Reading a nanobody interface with a DUF4258 protein

The starting design is a nanobody that sits against a DUF4258 domain-containing protein from the Terrabacteria group, mainly through its CDR2 loop, with help from CDR1, CDR3 and the framework. All structures and binding outcomes here are computational estimates, not measurements.

Target sequence: MSEGPDYAELRRIFEAKQYVLTAHASSRAIERDIDDFEIEEAVLAGSVIEDYPDDKYSPSCLILGRTRRGRILHVHLCYPPTVKVITVYEPSPDEWESDLKTRKS

Starting nanobody: QVQLAETGGGLVQPGGARTLSCAASESISSLYAMGWYRQAPGKPRELVAEILRHGIIDYGDSLKGRFTISRDNAANTVNLQMNNLAPEDTALYYCNANRLTARDDPEYWGQGTQVTVSS

Modelled complex:
Amino acid sequence: MSEGPDYAELRRIFEAKQYVLTAHASSRAIERDIDDFEIEEAVLAGSVIEDYPDDKYSPSCLILGRTRRGRILHVHLCYPPTVKVITVYEPSPDEWESDLKTRKS
Amino acid sequence: QVQLAETGGGLVQPGGARTLSCAASESISSLYAMGWYRQAPGKPRELVAEILRHGIIDYGDSLKGRFTISRDNAANTVNLQMNNLAPEDTALYYCNANRLTARDDPEYWGQGTQVTVSS
């Protein structure tokens, strides 16, 4: 299995508003003027680009997605038993190739 | 509990470069997120850069391209390389760390190191 969560289930969870933001993720969203529906749009239209099945506290993954207004986001989230958004940011070309899903160096 | 100590601040000429280092009182591998914030007089504190587990890096919007954050496990530091400094980069720079283990995870902050860019 190459990807993290069952994306159909992740979609249902996000559509039902059954995810939470960590305090860290909330602070980053506020600092970046990213509202909750932008995070939802990016997750729902996006794809897992990195999977971390052995992450410290629960499995997590990194999602690349585009909001309806064209904003490109990376969303880092964990998913069992509760989907929690760990952080959200706009990927930097200093760290990511032009596809924004392949790491530089 | 976790103590963070910043070094590397000081006076620098416009266009100059400077590296800030943040040493932690425990192994940085146990800290899920570490990063740098800055605050200029009369302005809110703002993110400069953060590095998480798995090498996830987030740079502040106004700083991209000039600043680079890295983790040095051998030195047990998180470093901020700042290039092409300008007067608007003058601020008190704080190291920050977070374990991200639970909803009420404490944040840890250093005392700050002043960077002053003069003409």

Numbering runs sequentially along each chain rather than following an antibody scheme. The nanobody's Ile56 rests on the target's Tyr52, His76 and Tyr89, while its Glu50 and Asp58 pair with the target's Arg28 and Arg32. Every mutation is in the nanobody, and each variant is compared with the parent sequence, the best design so far.

What does Ile57Thr/Arg99Tyr/Arg103Asp do? It is predicted to be neutral. Thr57 in CDR2 replaces packing against the target's Glu95 with a hydrogen bond, and both CDR3 positions stay at the fringe of the interface.

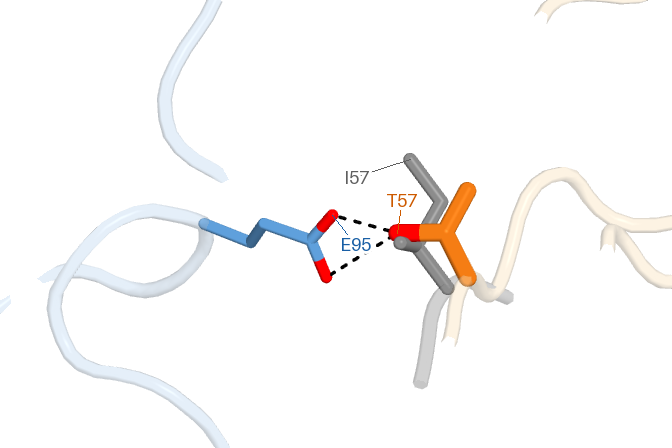
Ile57Thr beside the target's Glu95, with the old side chain gray, the new one orange and target residues blue. Throughout, dashed lines are the polar contacts of just the one model drawn; only those that persist from model to model count as bonds in the text.

How does Ile56Leu fare alone? The prediction is again neutral. Leucine keeps the target's His76 and trades Tyr52 and Tyr89 for Leu62 and Trp96, suggesting that this hydrophobic patch accepts either branching pattern.

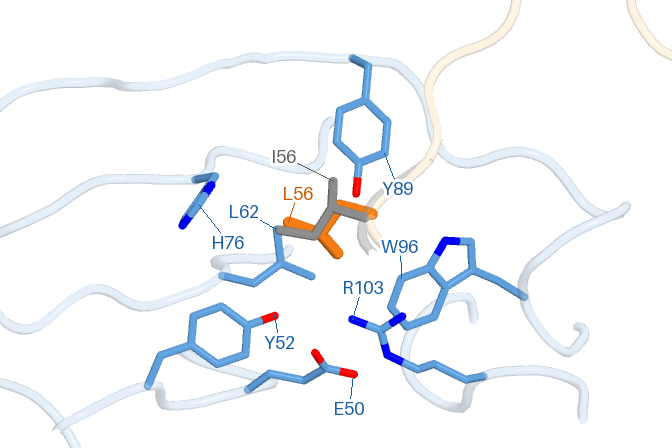
Ile56Leu among the target's Tyr52, Leu62, His76, Tyr89 and Trp96.

And Ile56Thr? This mutation is predicted to be deleterious. Threonine hydrogen-bonds to the target's Arg103 but packs only against Tyr89. A small polar side chain probably covers too little of the patch.

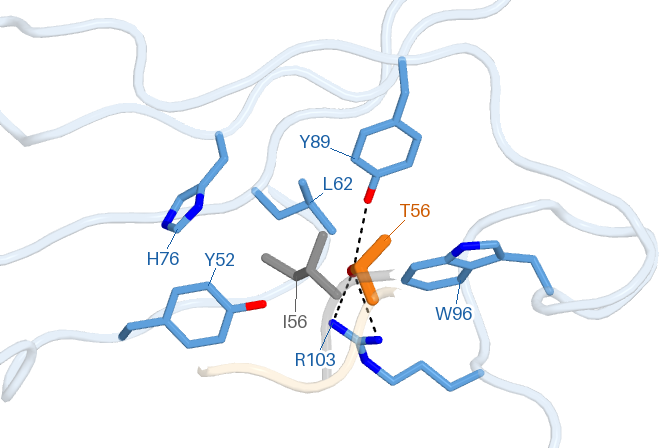
Ile56Thr near the target's Tyr52, His76, Tyr89 and Arg103.

What about Ala102Glu in CDR3? Predicted binding is essentially unchanged. Neither residue holds a lasting contact with the target, so the added charge has no evident partner.

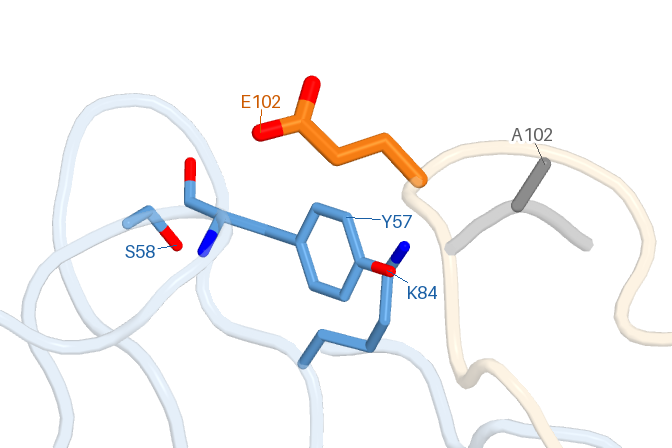
Ala102Glu with the target's Tyr57, Ser58 and Lys84.

What happens with Ser30Asp/Ile56Leu/Ala102Glu/Asp105Glu? The combination is predicted to be beneficial and becomes the parent sequence. Asp30 in CDR1 forms a salt bridge with the target's Lys56, where serine offered a backbone hydrogen bond. Glu105 in CDR3, longer than the aspartate it replaces, reaches the target's Thr22 and Ala23 and hydrogen-bonds to the backbone of Ala23 and His24. The other two mutations were neutral alone, so these acids are plausible contributors, though neither is isolated.

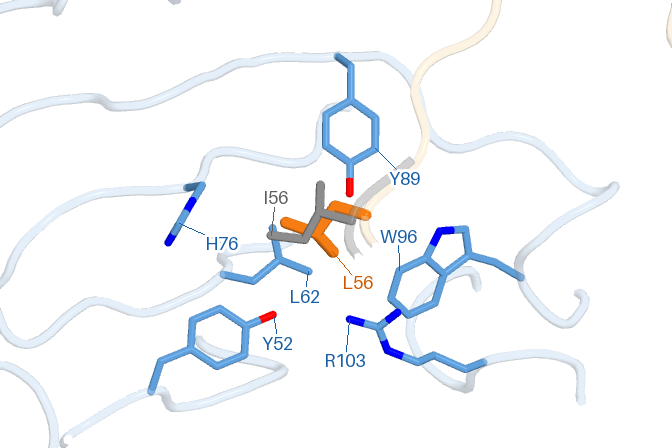
Ile56Leu with the target's Leu62, His76, Tyr89 and Trp96.

How does CDR2 respond to Arg53Ser/Gly55Asp/Leu56Trp? The predicted effect is strongly deleterious. Position 53 loses its salt bridge to the target's Asp55, and position 55 its backbone bond to the target's Arg103. Trp56 retains only Tyr89 from the hydrophobic patch. The nanobody shifts, perhaps because the loop no longer fits.

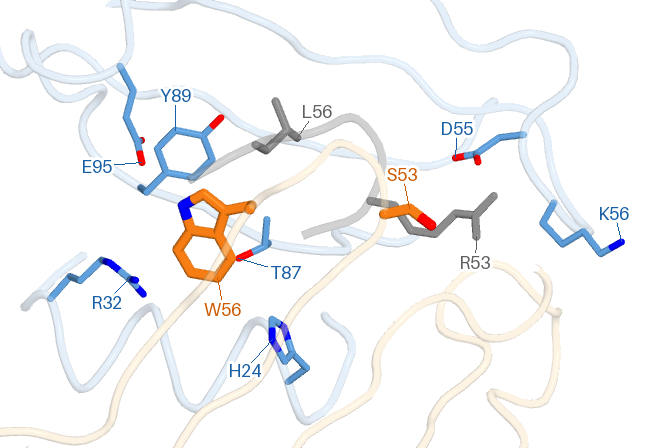
Leu56Trp and Arg53Ser with the target's Asp55, Lys56 and Tyr89.

What of Ile57Asn/Asp58Tyr/Tyr59Ser, further along the loop? This variant is also predicted to be strongly deleterious. Tyr58 packs against the target's Arg32 but cannot form aspartate's salt bridge. Ser59 gives up tyrosine's contacts with the target's Arg32, Ser92 and Glu95, and Asn57 only grazes Glu95.

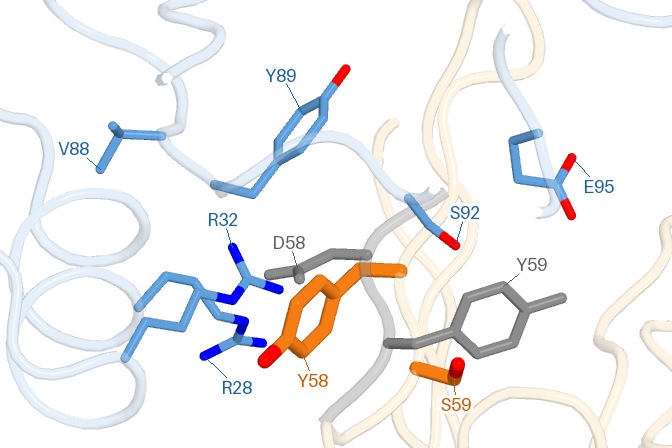
Asp58Tyr and Tyr59Ser near the target's Arg32, Tyr89, Ser92 and Glu95.

Where does His54Tyr/Ile57Trp/Leu100Met/Glu102Val lead? The outcome is a large predicted loss. Tyr54 keeps histidine's contacts and adds the target's His76, while Trp57 and Met100 extend to the target's Asp94 and Ile86. Val102 makes a backbone bond to the target's Lys84. The nanobody's Arg53 and Tyr37 lose contacts, but these changes do not clearly explain so large a drop.

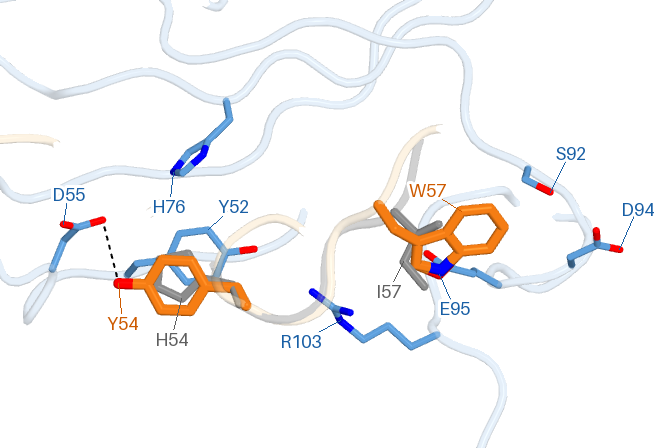
His54Tyr and Ile57Trp with the target's Tyr52, Asp55, His76, Asp94 and Glu95.

What follows from Tyr32Phe/His54Asn/Leu56Ile? A strongly deleterious effect is predicted. Phe32 in CDR1 still packs but lacks the hydroxyl to hydrogen-bond with the target's His76. Asn54 bonds to the target's Asp55 and His76, yet loses packing on Asp55 and the backbone bond to Arg103. Since isoleucine and leucine performed alike at 56, the other two mutations are likelier causes.

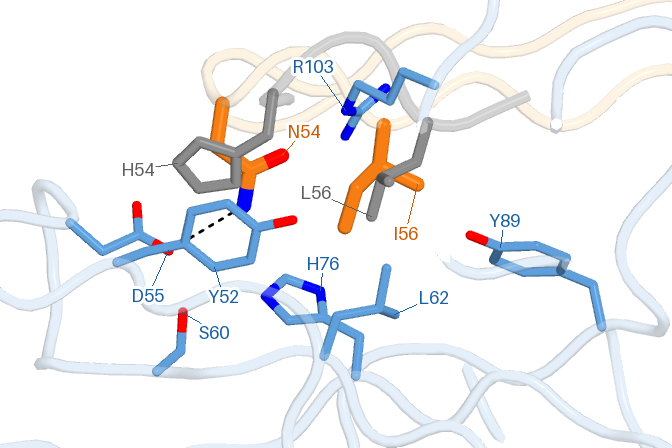
Leu56Ile and His54Asn among the target's Tyr52, Asp55, His76 and Arg103.

How about Leu56Ile/Ile57Lys/Asn98Phe? Together they are predicted to be neutral. Ile56 touches less of the hydrophobic patch, and Phe98 in CDR3 lies against the target's His24, as asparagine did. Lys57 packs on the target's Glu95 without forming a salt bridge, despite their opposite charges.

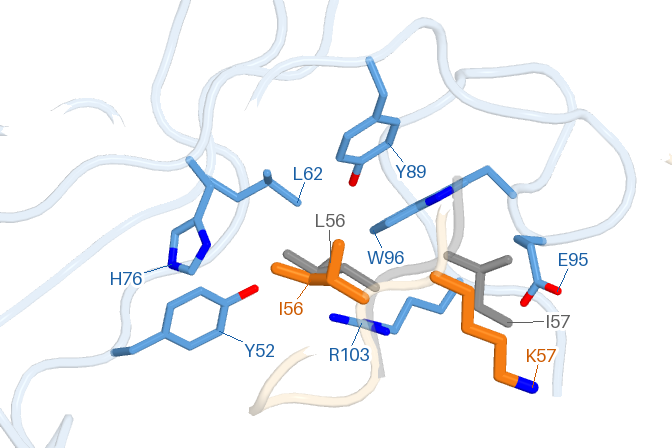
Leu56Ile and Ile57Lys with the target's His76, Tyr89 and Glu95.

What does Asp30Ser/Tyr32Phe/Asn98Phe/Glu102Arg bring? It is predicted to be deleterious. Phe98 adds packing on the target's Ile86, and Arg102 stays peripheral. CDR1, however, loses both its salt bridge to the target's Lys56 and its hydrogen bond to His76, which may outweigh the added packing.

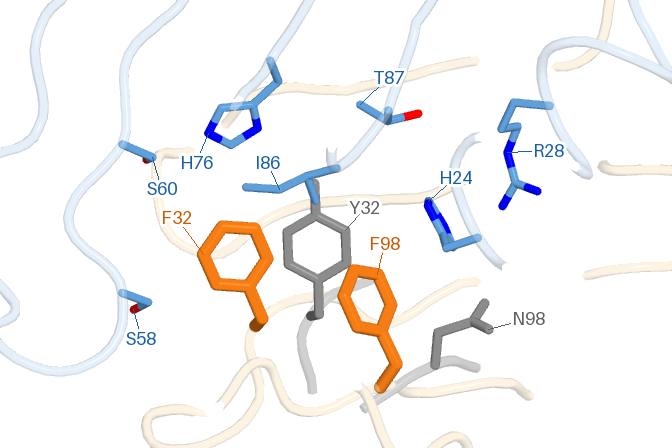
Tyr32Phe and Asn98Phe near the target's His24, His76 and Ile86.

How does Leu52Ile/His54Tyr/Asp58Glu/Tyr59Met compare? The prediction is deleterious. Ile52 and Tyr54 preserve the old contacts, and Glu58 pairs with both Arg28 and Arg32 of the target. Met59 keeps the backbone bond to Arg32 but loses the target's Ser92 and Glu95, a possible source of the decline.

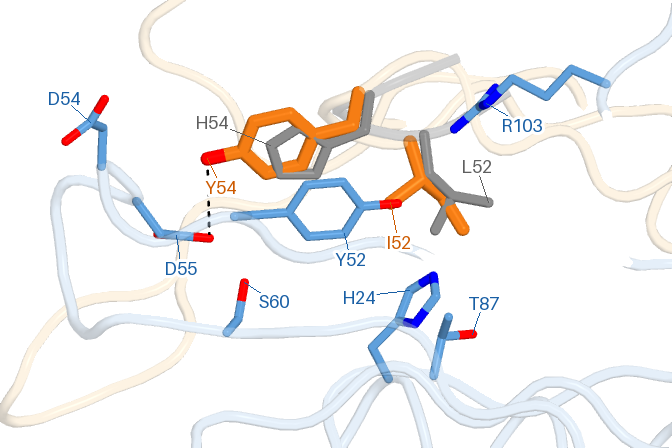
His54Tyr and Leu52Ile beside the target's Tyr52, Asp55, Thr87 and Arg103.

And Arg53Tyr/Asn98Phe/Leu100Gln/Thr101Asn? This set is predicted to be deleterious too. Tyr53 stays against the target's Lys56 but drops the salt bridge to Asp55. Phe98 and Gln100 keep their predecessors' partners, the target's His24 and Tyr57, and Asn101 makes no lasting contact. No single cause can be assigned.

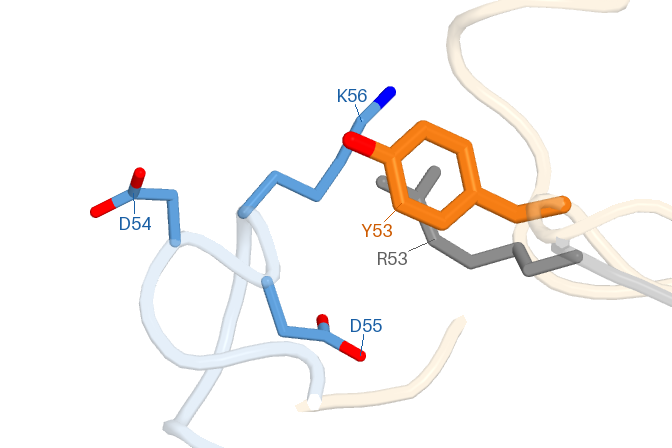
Arg53Tyr near the target's Asp54, Asp55 and Lys56.

What does Asn98Phe do by itself? It is predicted to be beneficial and joins the parent sequence. The ring packs against the target's His24 and Ile86, where asparagine reached only His24, and the nanobody's Leu100 also settles on Ile86. Better cover of this nonpolar surface probably helps, and companion mutations may have masked the benefit earlier.

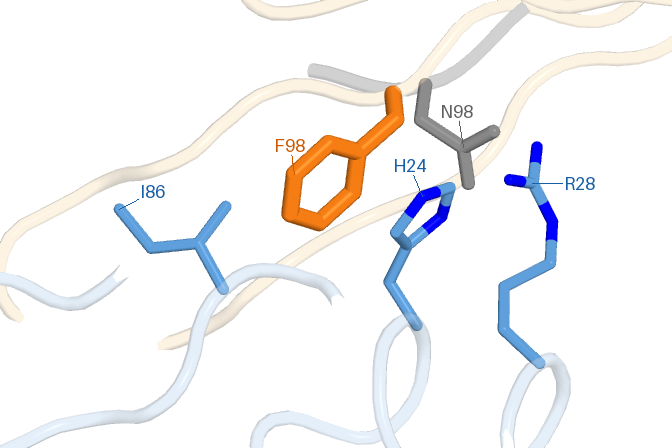
Asn98Phe with the target's His24, Arg28 and Ile86.

What comes of Leu52Val/Leu56Ile/Thr101Met? The variant is predicted to be deleterious. Val52 loses the target's Thr87, Ile56 trades the target's Leu62 and Trp96 for Tyr52 and Tyr89, and Met101 remains marginal. Phe98 also slips off the target's Ile86. The contacts do not single out a cause.

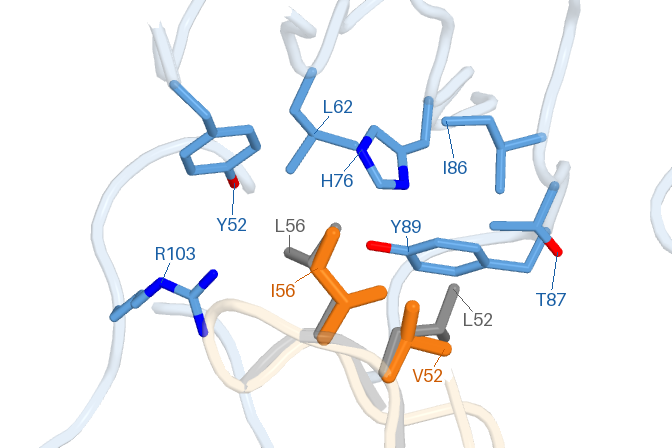
Leu56Ile and Leu52Val with the target's Tyr52, His76, Thr87 and Tyr89.

What is the effect of Asp30Tyr/Tyr32Asp/Asp58Asn/Tyr59Asp? It is predicted to be deleterious. Asp32 takes over the salt bridge to the target's Lys56 from position 30 but abandons tyrosine's packing on Asp55, His76 and Ile86. Asn58 replaces salt bridges to the target's Arg28 and Arg32 with a hydrogen bond to Arg32. Asp59 sits near the target's Asp94, where like charges may repel.

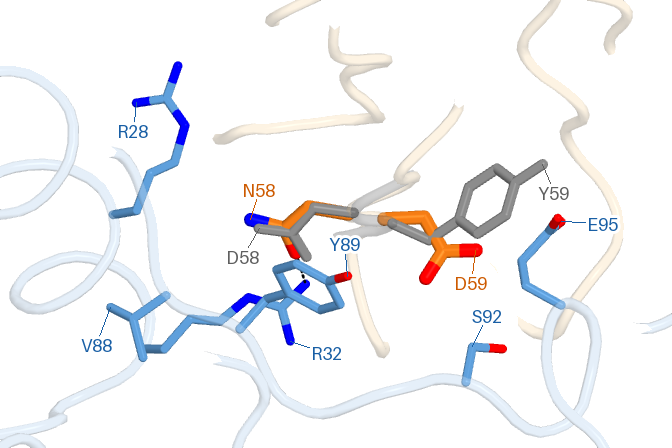
Asp58Asn and Tyr59Asp near the target's Arg28, Arg32, Tyr89 and Glu95.

How does Glu50Gly fare in CDR2? This single mutation is predicted to be deleterious. With the side chain go a salt bridge to the target's Arg28 and a hydrogen bond to His24, suggesting that the carboxylate helps anchor the nanobody on this helix.

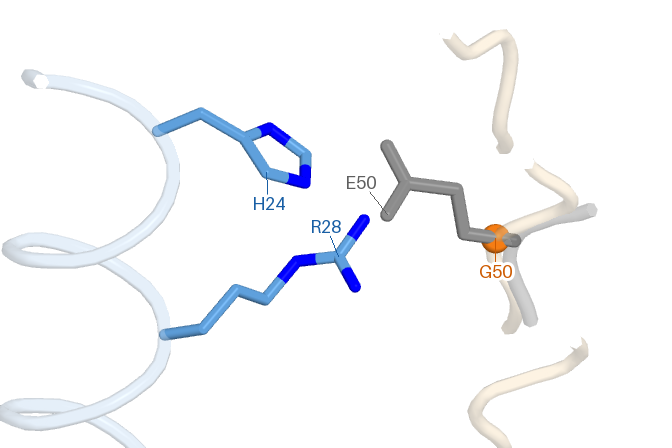
Glu50Gly beside the target's His24 and Arg28.

What about Asp30Ser/Leu56Ile/Phe98Asn/Glu102Arg? The predicted effect is strongly deleterious. Ser30 has only a backbone bond to the target's Lys56, and Asn98 hardly reaches the target's His24. Both Asn98 and Leu100 are off the target's Ile86. Ile56 shifts within its patch and Arg102 finds no partner. The loss is consistent with Phe98 and perhaps Asp30 mattering.

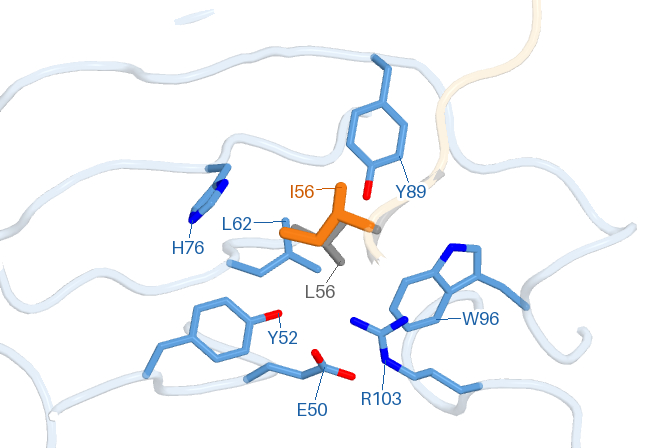
Leu56Ile among the target's Tyr52, Leu62, His76, Tyr89 and Trp96.

Where does Leu52Asn/Arg53Ile/Glu107Gln leave the design? It is predicted to be beneficial and becomes the parent sequence. Asn52 gives up the target's Thr87, Ile53 loses the salt bridge to the target's Asp55, and Gln107 in CDR3 makes no lasting contact, so the mutated residues' contacts do not explain the gain. It may be indirect: Leu56 adds packing on the target's Tyr52, and Glu105 engages the target's Ala23 and His24 more fully, although Phe98 loses Ile86.

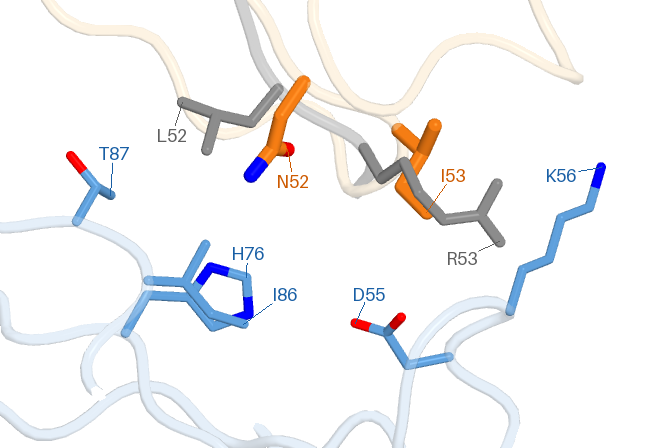
Arg53Ile and Leu52Asn with the target's Asp55, Lys56, His76 and Thr87.

That variant is the best overall, with a confidently modelled interface and a large predicted improvement over the start. It carries Ser30Asp/Leu52Asn/Arg53Ile/Ile56Leu/Asn98Phe/Ala102Glu/Asp105Glu/Glu107Gln.

Final nanobody: QVQLAETGGGLVQPGGARTLSCAASESISDLYAMGWYRQAPGKPRELVAEINIHGLIDYGDSLKGRFTISRDNAANTVNLQMNNLAPEDTALYYCNAFRLTERDEPQYWGQGTQVTVSS

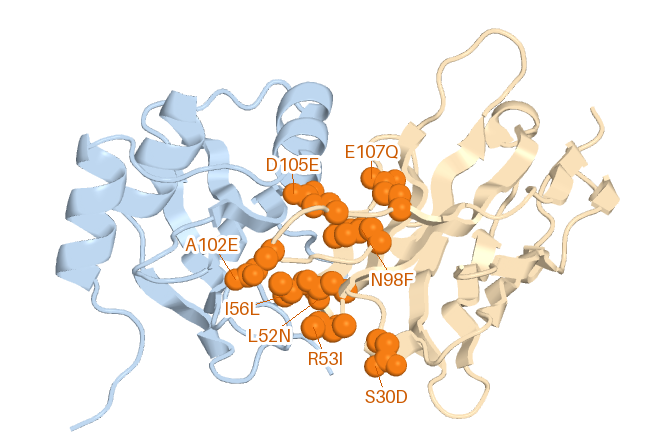
The whole final complex, with the target pale blue, the nanobody pale orange and side chains that differ from the start as orange spheres.

For this target, the predictions favor acidic side chains facing its basic residues: nanobody Glu50 and Asp58 at the target's Arg28 and Arg32, and Asp30 at its Lys56. Glu105 adds hydrogen bonds to the backbone of the target's Ala23 and His24. They also favor leucine or isoleucine at nanobody position 56, on the patch around the target's His76, and phenylalanine at 98, against its His24.

The nanobody's Tyr32, His54 and Tyr59 combine ring packing with hydrogen bonds, and every variant replacing them is predicted to do worse, although none changes them alone. Positions 57 and 102 tolerate some substitutions, and the Arg53 salt bridge appears dispensable. The predictions argue against removing Glu50, putting a small polar residue at 56, and probably bulky tryptophan there or uncharged residues at 58.